The target is a phosphopantetheine-binding protein from Actinomycetes.

Target sequence: MSVSTDELITEITGIVAEELGVSTEAVSPDADLRAVEGADSVKVLRVIARIERAHDVELEDEEVFGASTVREVAEVLQRALAETAAV

Starting minibinder sequence: SEEEIRALEAKLRQAQDARAHAIDLLEPLEARPGSLSPEEREVYEDLKKVRAAIERFMPMVRQEIREEMQ

Modelled complex:
Amino acid sequence: MSVSTDELITEITGIVAEELGVSTEAVSPDADLRAVEGADSVKVLRVIARIERAHDVELEDEEVFGASTVREVAEVLQRALAETAAV
Amino acid sequence: SEEEIRALEAKLRQAQDARAHAIDLLEPLEARPGSLSPEEREVYEDLKKVRAAIERFMPMVRQEIREEMQ
Repeated sequence: MSVSTDELITEITGIVAEELGVSTEAVSPDADLRAVEGADSVKVLRVIARIERAHDVELEDEEVFGASTVREVAEVLQRALAETAAV
Repeated sequence: SEEEIRALEAKLRQAQDARAHAIDLLEPLEARPGSLSPEEREVYEDLKKVRAAIERFMPMVRQEIREEMQ
């Protein structure tokens, strides 16, 4: 009973689209988030803060700053959720 | 290597720019902390977290540059 990466991608895509003011179709899971229209580094980092609040987790800075795409963010989040469940 | 140093310097410049942007966004909110709506409060708290994360990241990158230059 774990959340799939695809489910996390769908959720994160929605958060990104809302933050950037674009449709979800404009946010490809494998495209650089900073290349999306309306994006900047502050907005991307705020997406991370929103995700942390939604899942009650704290993501590691190194992993956050190393993640460029929705898929990469989803993988970071999935690892954090798995670690919380294993404790 | 010289390529690795250039990449690290670009990360540091991007972080500096992001920090400056976060500060600009925080300034009007900090001017009236008792007057913020719940939505504005949430944005304010998020931006403080963003600034703090960038400020933790910058010295890590600076240290990596110093180590790479040895």

All structures and outcomes here are computed predictions, untested by experiment.

What does K49L do in the binder's second helix? The modelled interface deteriorates sharply relative to the parent, meaning the best design so far. K49 forms a salt bridge with target E52, whereas the leucine variant has no reliably predicted binding position. Leucine cannot pair with a carboxylate, which may explain the loss.

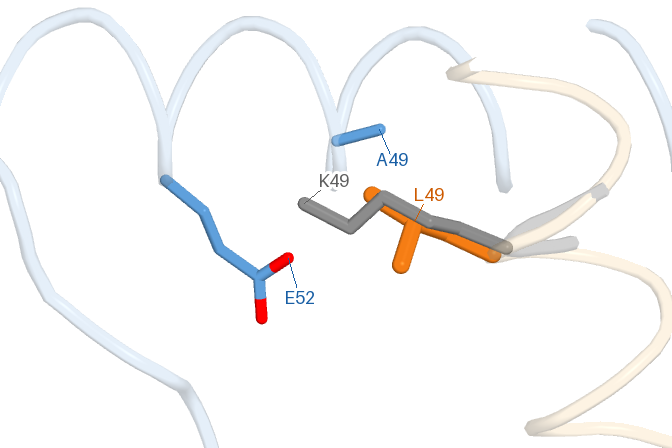
K49L beside target A49 and E52, with the old side chain in gray, the new one in orange and target residues in blue. Only one of the repeated predictions is pictured each time, with dashes for its possible hydrogen bonds; the text follows the consensus of the predictions, so the two can differ.

How does E42Y, earlier in the same helix, fare? It is predicted to be very damaging. The parent's E42 lies against target R53 and forms a salt bridge with it. Tyrosine adds bulk and removes the negative charge, and the binder's placement becomes uncertain.

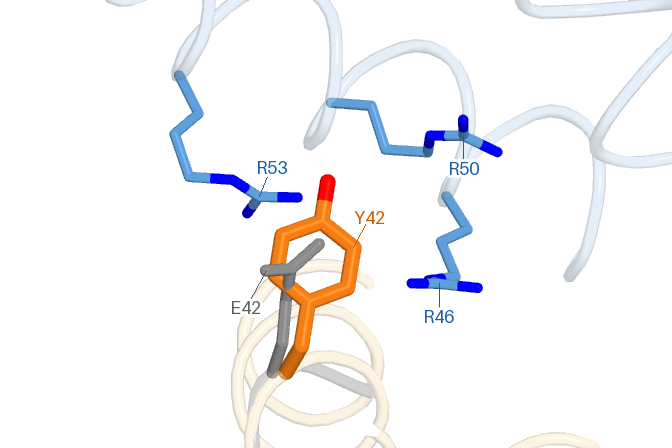
E42Y with target R46, R50 and R53.

What follows from R56G, farther along the second helix? The modelled interaction gets much weaker. Binder R56 pairs with target D61, and with glycine no dependable complex emerges. Glycine both removes the charged side chain and tends to loosen helices, so either effect could contribute.

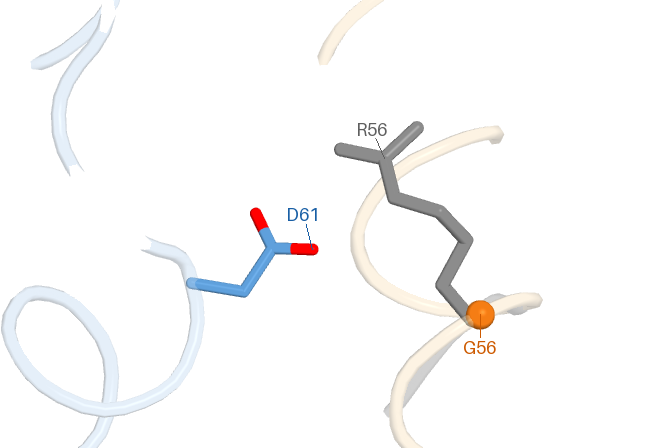
R56G and target D61.

What is the effect of V50D, in the middle of that helix? The modelled interface deteriorates greatly. V50 nestles among target V42, L45 and R46, while the variant cannot be placed with confidence. Although an arginine is nearby, burying aspartate against valine and leucine probably costs more than a charge pair could repay.

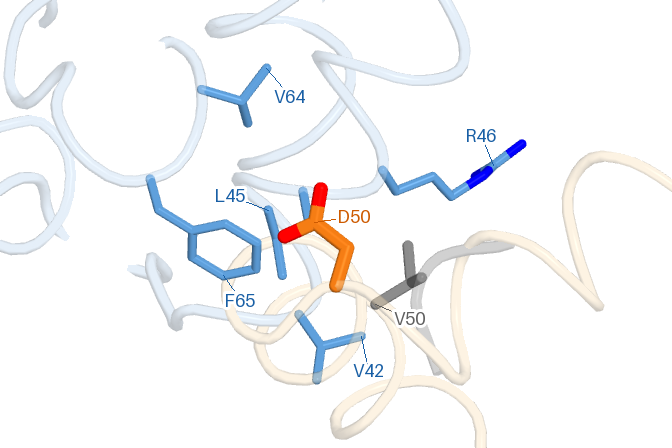
V50D among target V42, L45, R46, V64 and F65.

How does the second helix take D46H? The substitution is predicted to be severely damaging. Binder D46 touches target R46 and A49 and makes salt bridges to R46 and R53. Histidine, larger and mostly neutral, seems a poor partner for these arginines, and the prediction settles on no clear arrangement.

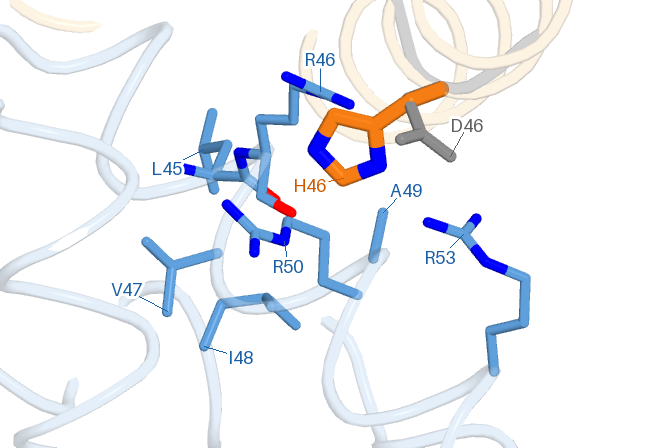
D46H with nearby target residues, including R46, A49 and R53.

What happens with H21R, in the binder's first helix? A far weaker modelled interaction results. H21 hydrogen-bonds to target D40 and rests against V42. Arginine could in principle pair with D40, but its variant has no trustworthy docking, suggesting that the compact ring fits better than a long, charged chain.

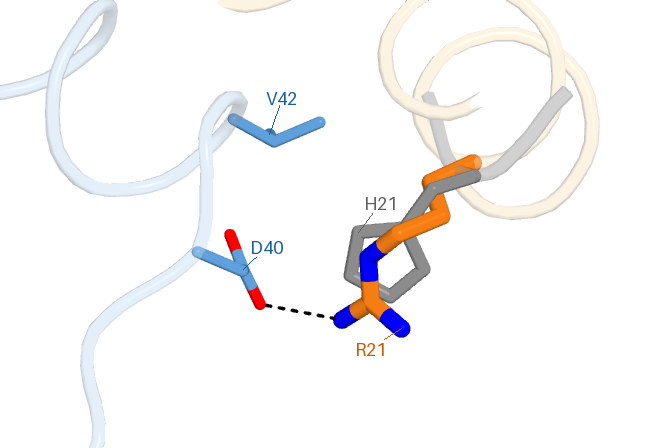
H21R near target D40 and V42.

And A22H, at the next position? The modelled interface deteriorates. A22 only grazes target V42, while histidine makes no consistent target contact and the binder sits differently. The larger side chain may be hard to accommodate in the original arrangement.

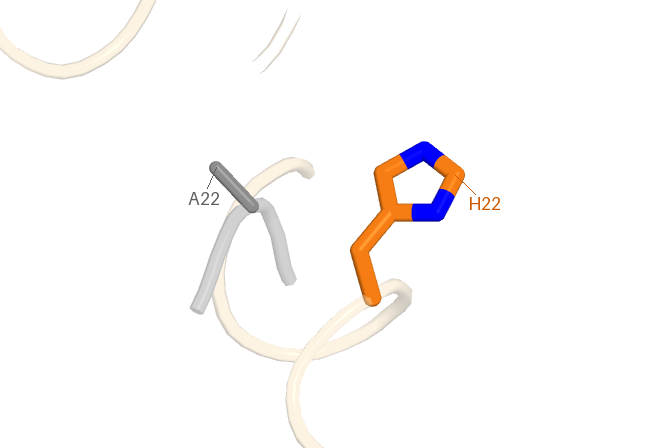
A22H, with the old binder laid onto the new pose and no target residue near enough to draw.

What if H21K and V50D change both helices at once? Together they are predicted to be highly damaging. The histidine that meets target D40 and V42 is gone, as is the valine against V42, L45 and R46, and no reliable complex is found. V50D was already very costly alone, so this trial says little about the lysine.

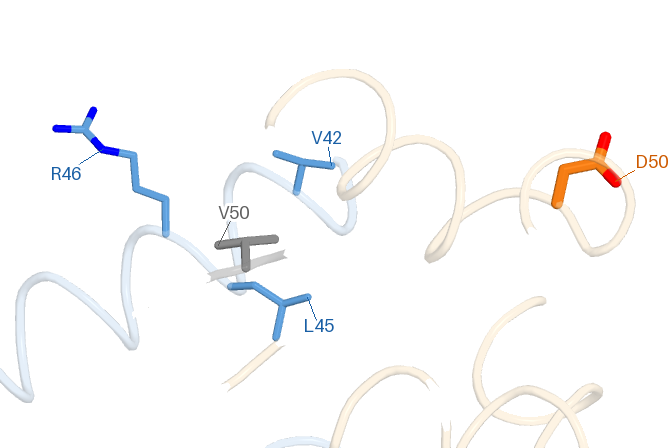
V50D in the double variant, with target V42, L45 and R46.

What does K49F bring to the second helix? The modelled interaction becomes much weaker. Phenylalanine cannot reproduce the salt bridge from K49 to target E52, and the binding position is again unclear. Both hydrophobic replacements fare poorly, which suggests that this site prefers a polar, perhaps positive, side chain.

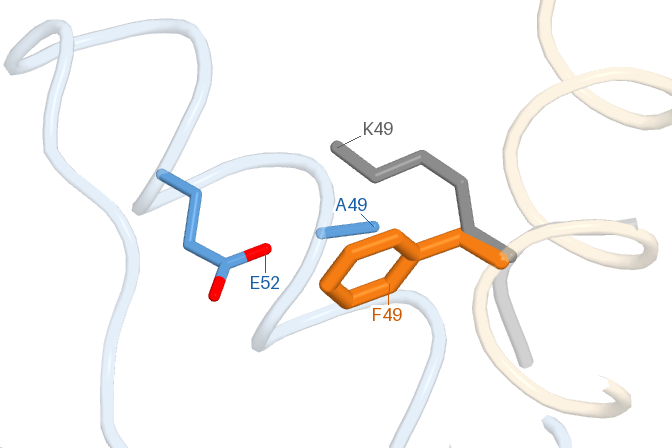
K49F beside target A49 and E52.

How does F57Y, late in the second helix, compare? The modelled interface improves, and this variant becomes the parent. Both rings lie against target F65. Tyrosine keeps that aromatic contact and adds a hydroxyl, but no new hydrogen bond to the target appears, so the contacts leave the gain unexplained.

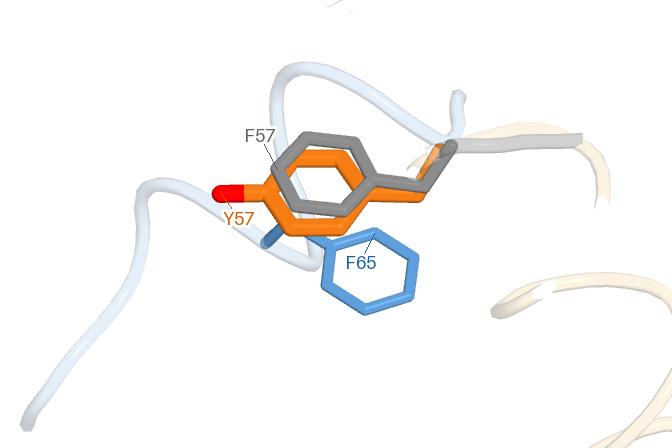
F57Y and target F65.

What comes of reversing a second-helix charge with E42R? The modelled interface deteriorates markedly. E42 has a salt bridge and close contact with target R53, whereas R42 keeps no stable hold on the target. Repulsion between the arginines is plausible, and the loss of negative charge would also account for E42Y.

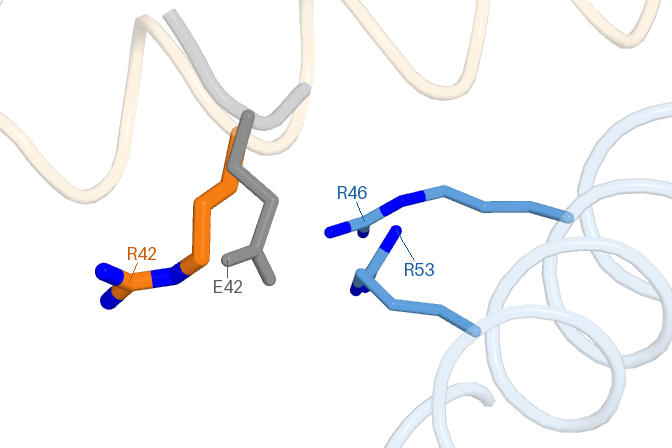
E42R with target R46 and R53.

Where does I54F, in the same helix, lead? It gives a much weaker modelled interaction. I54 sits against target L45, but the phenylalanine variant has no convincing placement. Both residues are hydrophobic, so the likely difficulty is the size and shape of the ring.

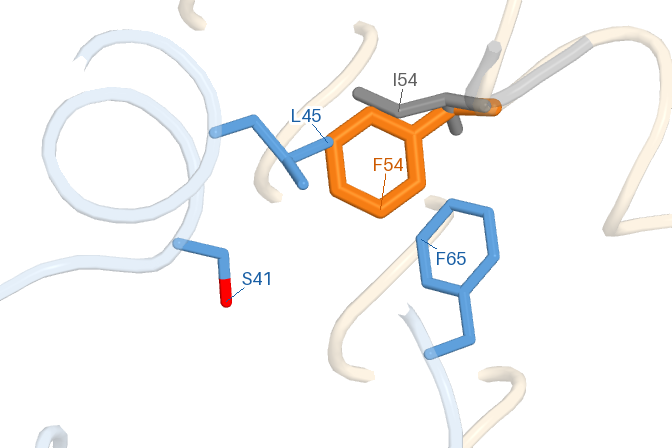
I54F with target S41, L45 and F65.

What do E2M and Q14E do together in the first helix? The pair is predicted to be advantageous, and both join Y57 in the parent. Binder position 2 has no lasting target contact before or after. Q14 has none either, but E14 forms a salt bridge with target R34 and a hydrogen bond with S41. These offer a plausible explanation, although neither substitution is tested alone.

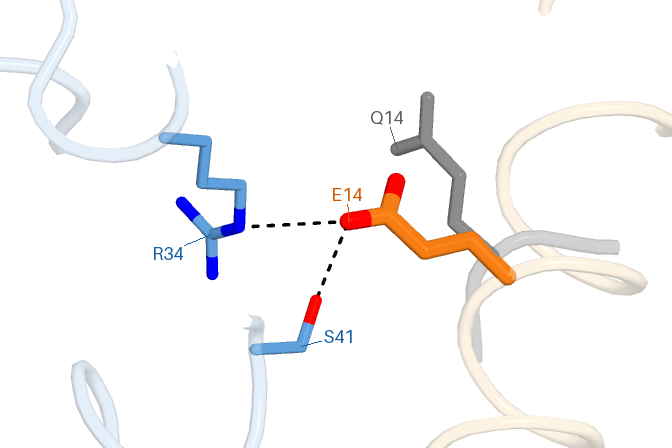
Q14E with target R34 and S41.

How does V43Y play out in the second helix? The modelled interaction gets stronger, and the substitution is carried forward. Valine and tyrosine both contact target R46. A broad aromatic ring can cover more of an arginine and interact favorably with its charge, which may be the benefit here.

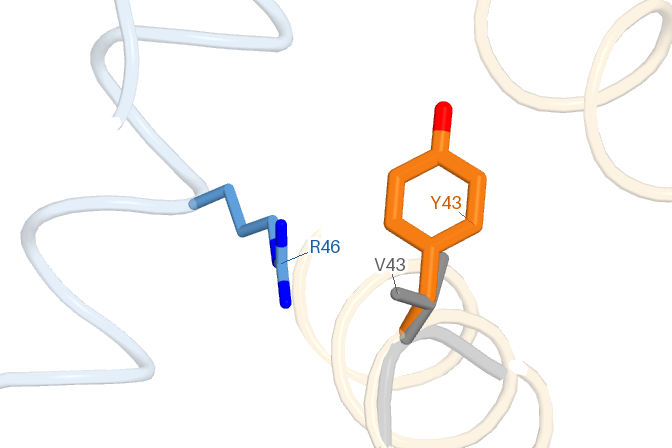
V43Y and target R46.

What about combining E42Q and Y57T in that helix? The modelled interface deteriorates, so the parent stays. Q42 still touches target R53 but loses the salt bridge, and T57 still meets target F65 but without a ring. Elsewhere, binder A53 loses contact with F65, while K49 regains a salt bridge to target E52 that the current parent lacks. The missing charge, the smaller side chain or both could be responsible.

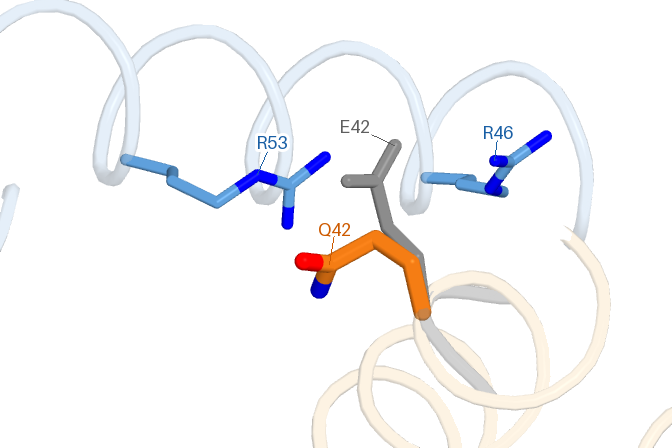
E42Q with target R46 and R53.

What results from A53I with R56P, also in the second helix? The combination is predicted to be very damaging. Binder position 53 trades target F65 for I48, and P56 only brushes D61, where arginine made a salt bridge. Other contacts shift too: binder A15, K49 and Y57 pick up target F65, A49 and E62, respectively, while V50 loses target V42. Proline may distort the helix and isoleucine may crowd the interface, but their effects cannot be separated.

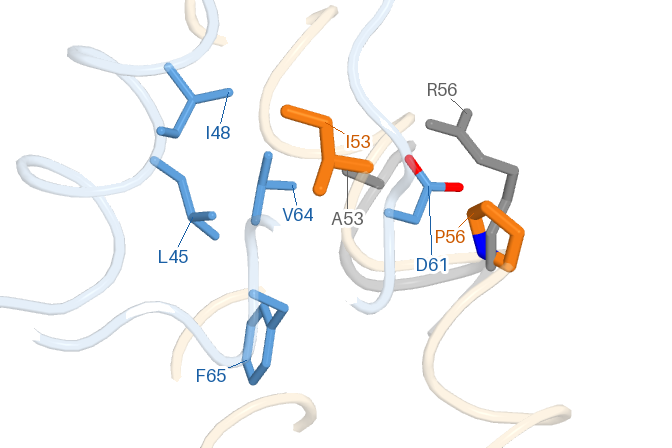
A53I and R56P with target L45, I48, D61, V64 and F65.

The best design in the series carries E2M, Q14E, V43Y and F57Y. Its modelled interface is far better than that of the starting binder and is predicted with confidence.

Its sequence is: SMEEIRALEAKLREAQDARAHAIDLLEPLEARPGSLSPEEREYYEDLKKVRAAIERYMPMVRQEIREEMQ

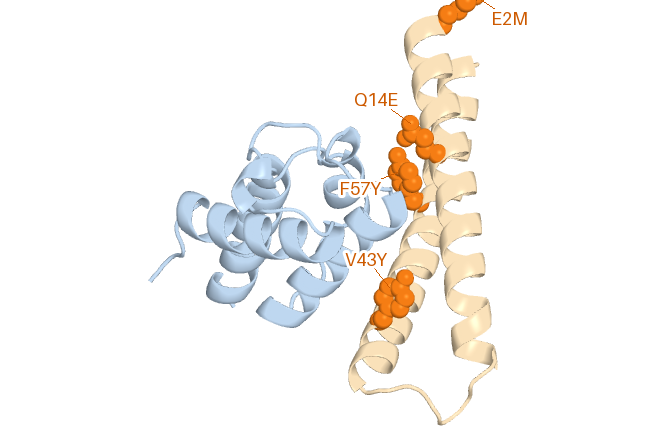
The whole final complex, with the target in pale blue, the binder in pale orange and side chains that differ from the start as orange spheres.

Against this target, the predictions favor a helix with a closely fitted nonpolar center and complementary charges on either side. In the center, binder V50 meets target V42, L45 and R46, I54 meets L45, and A53 meets F65. On one side, acidic E42 pairs with target R53, and D46 with both R46 and R53. On the other, basic R56 pairs with target D61, while M60, never varied, lies against E62. Tyrosine is favored at binder position 43, against target R46, and at 57, against F65.

From the first helix, H21 contacts target V42, and its neighbor at 22 does better as alanine than as histidine. M2 and E14 are favored as a pair, although the contacts of E14 are not among those seen in the final model. The hydrogen bond from H21 and the salt bridge from K49 are also absent there, yet every replacement tried for those residues in the starting binder fares badly.

The predictions argue against removing or reversing the binder's negative charges at 42 and 46, putting aspartate at 50 or a bulky ring at 54, making 49 hydrophobic, or placing a long basic side chain at 21. At 56, they favor keeping arginine and avoiding residues that disrupt a helix.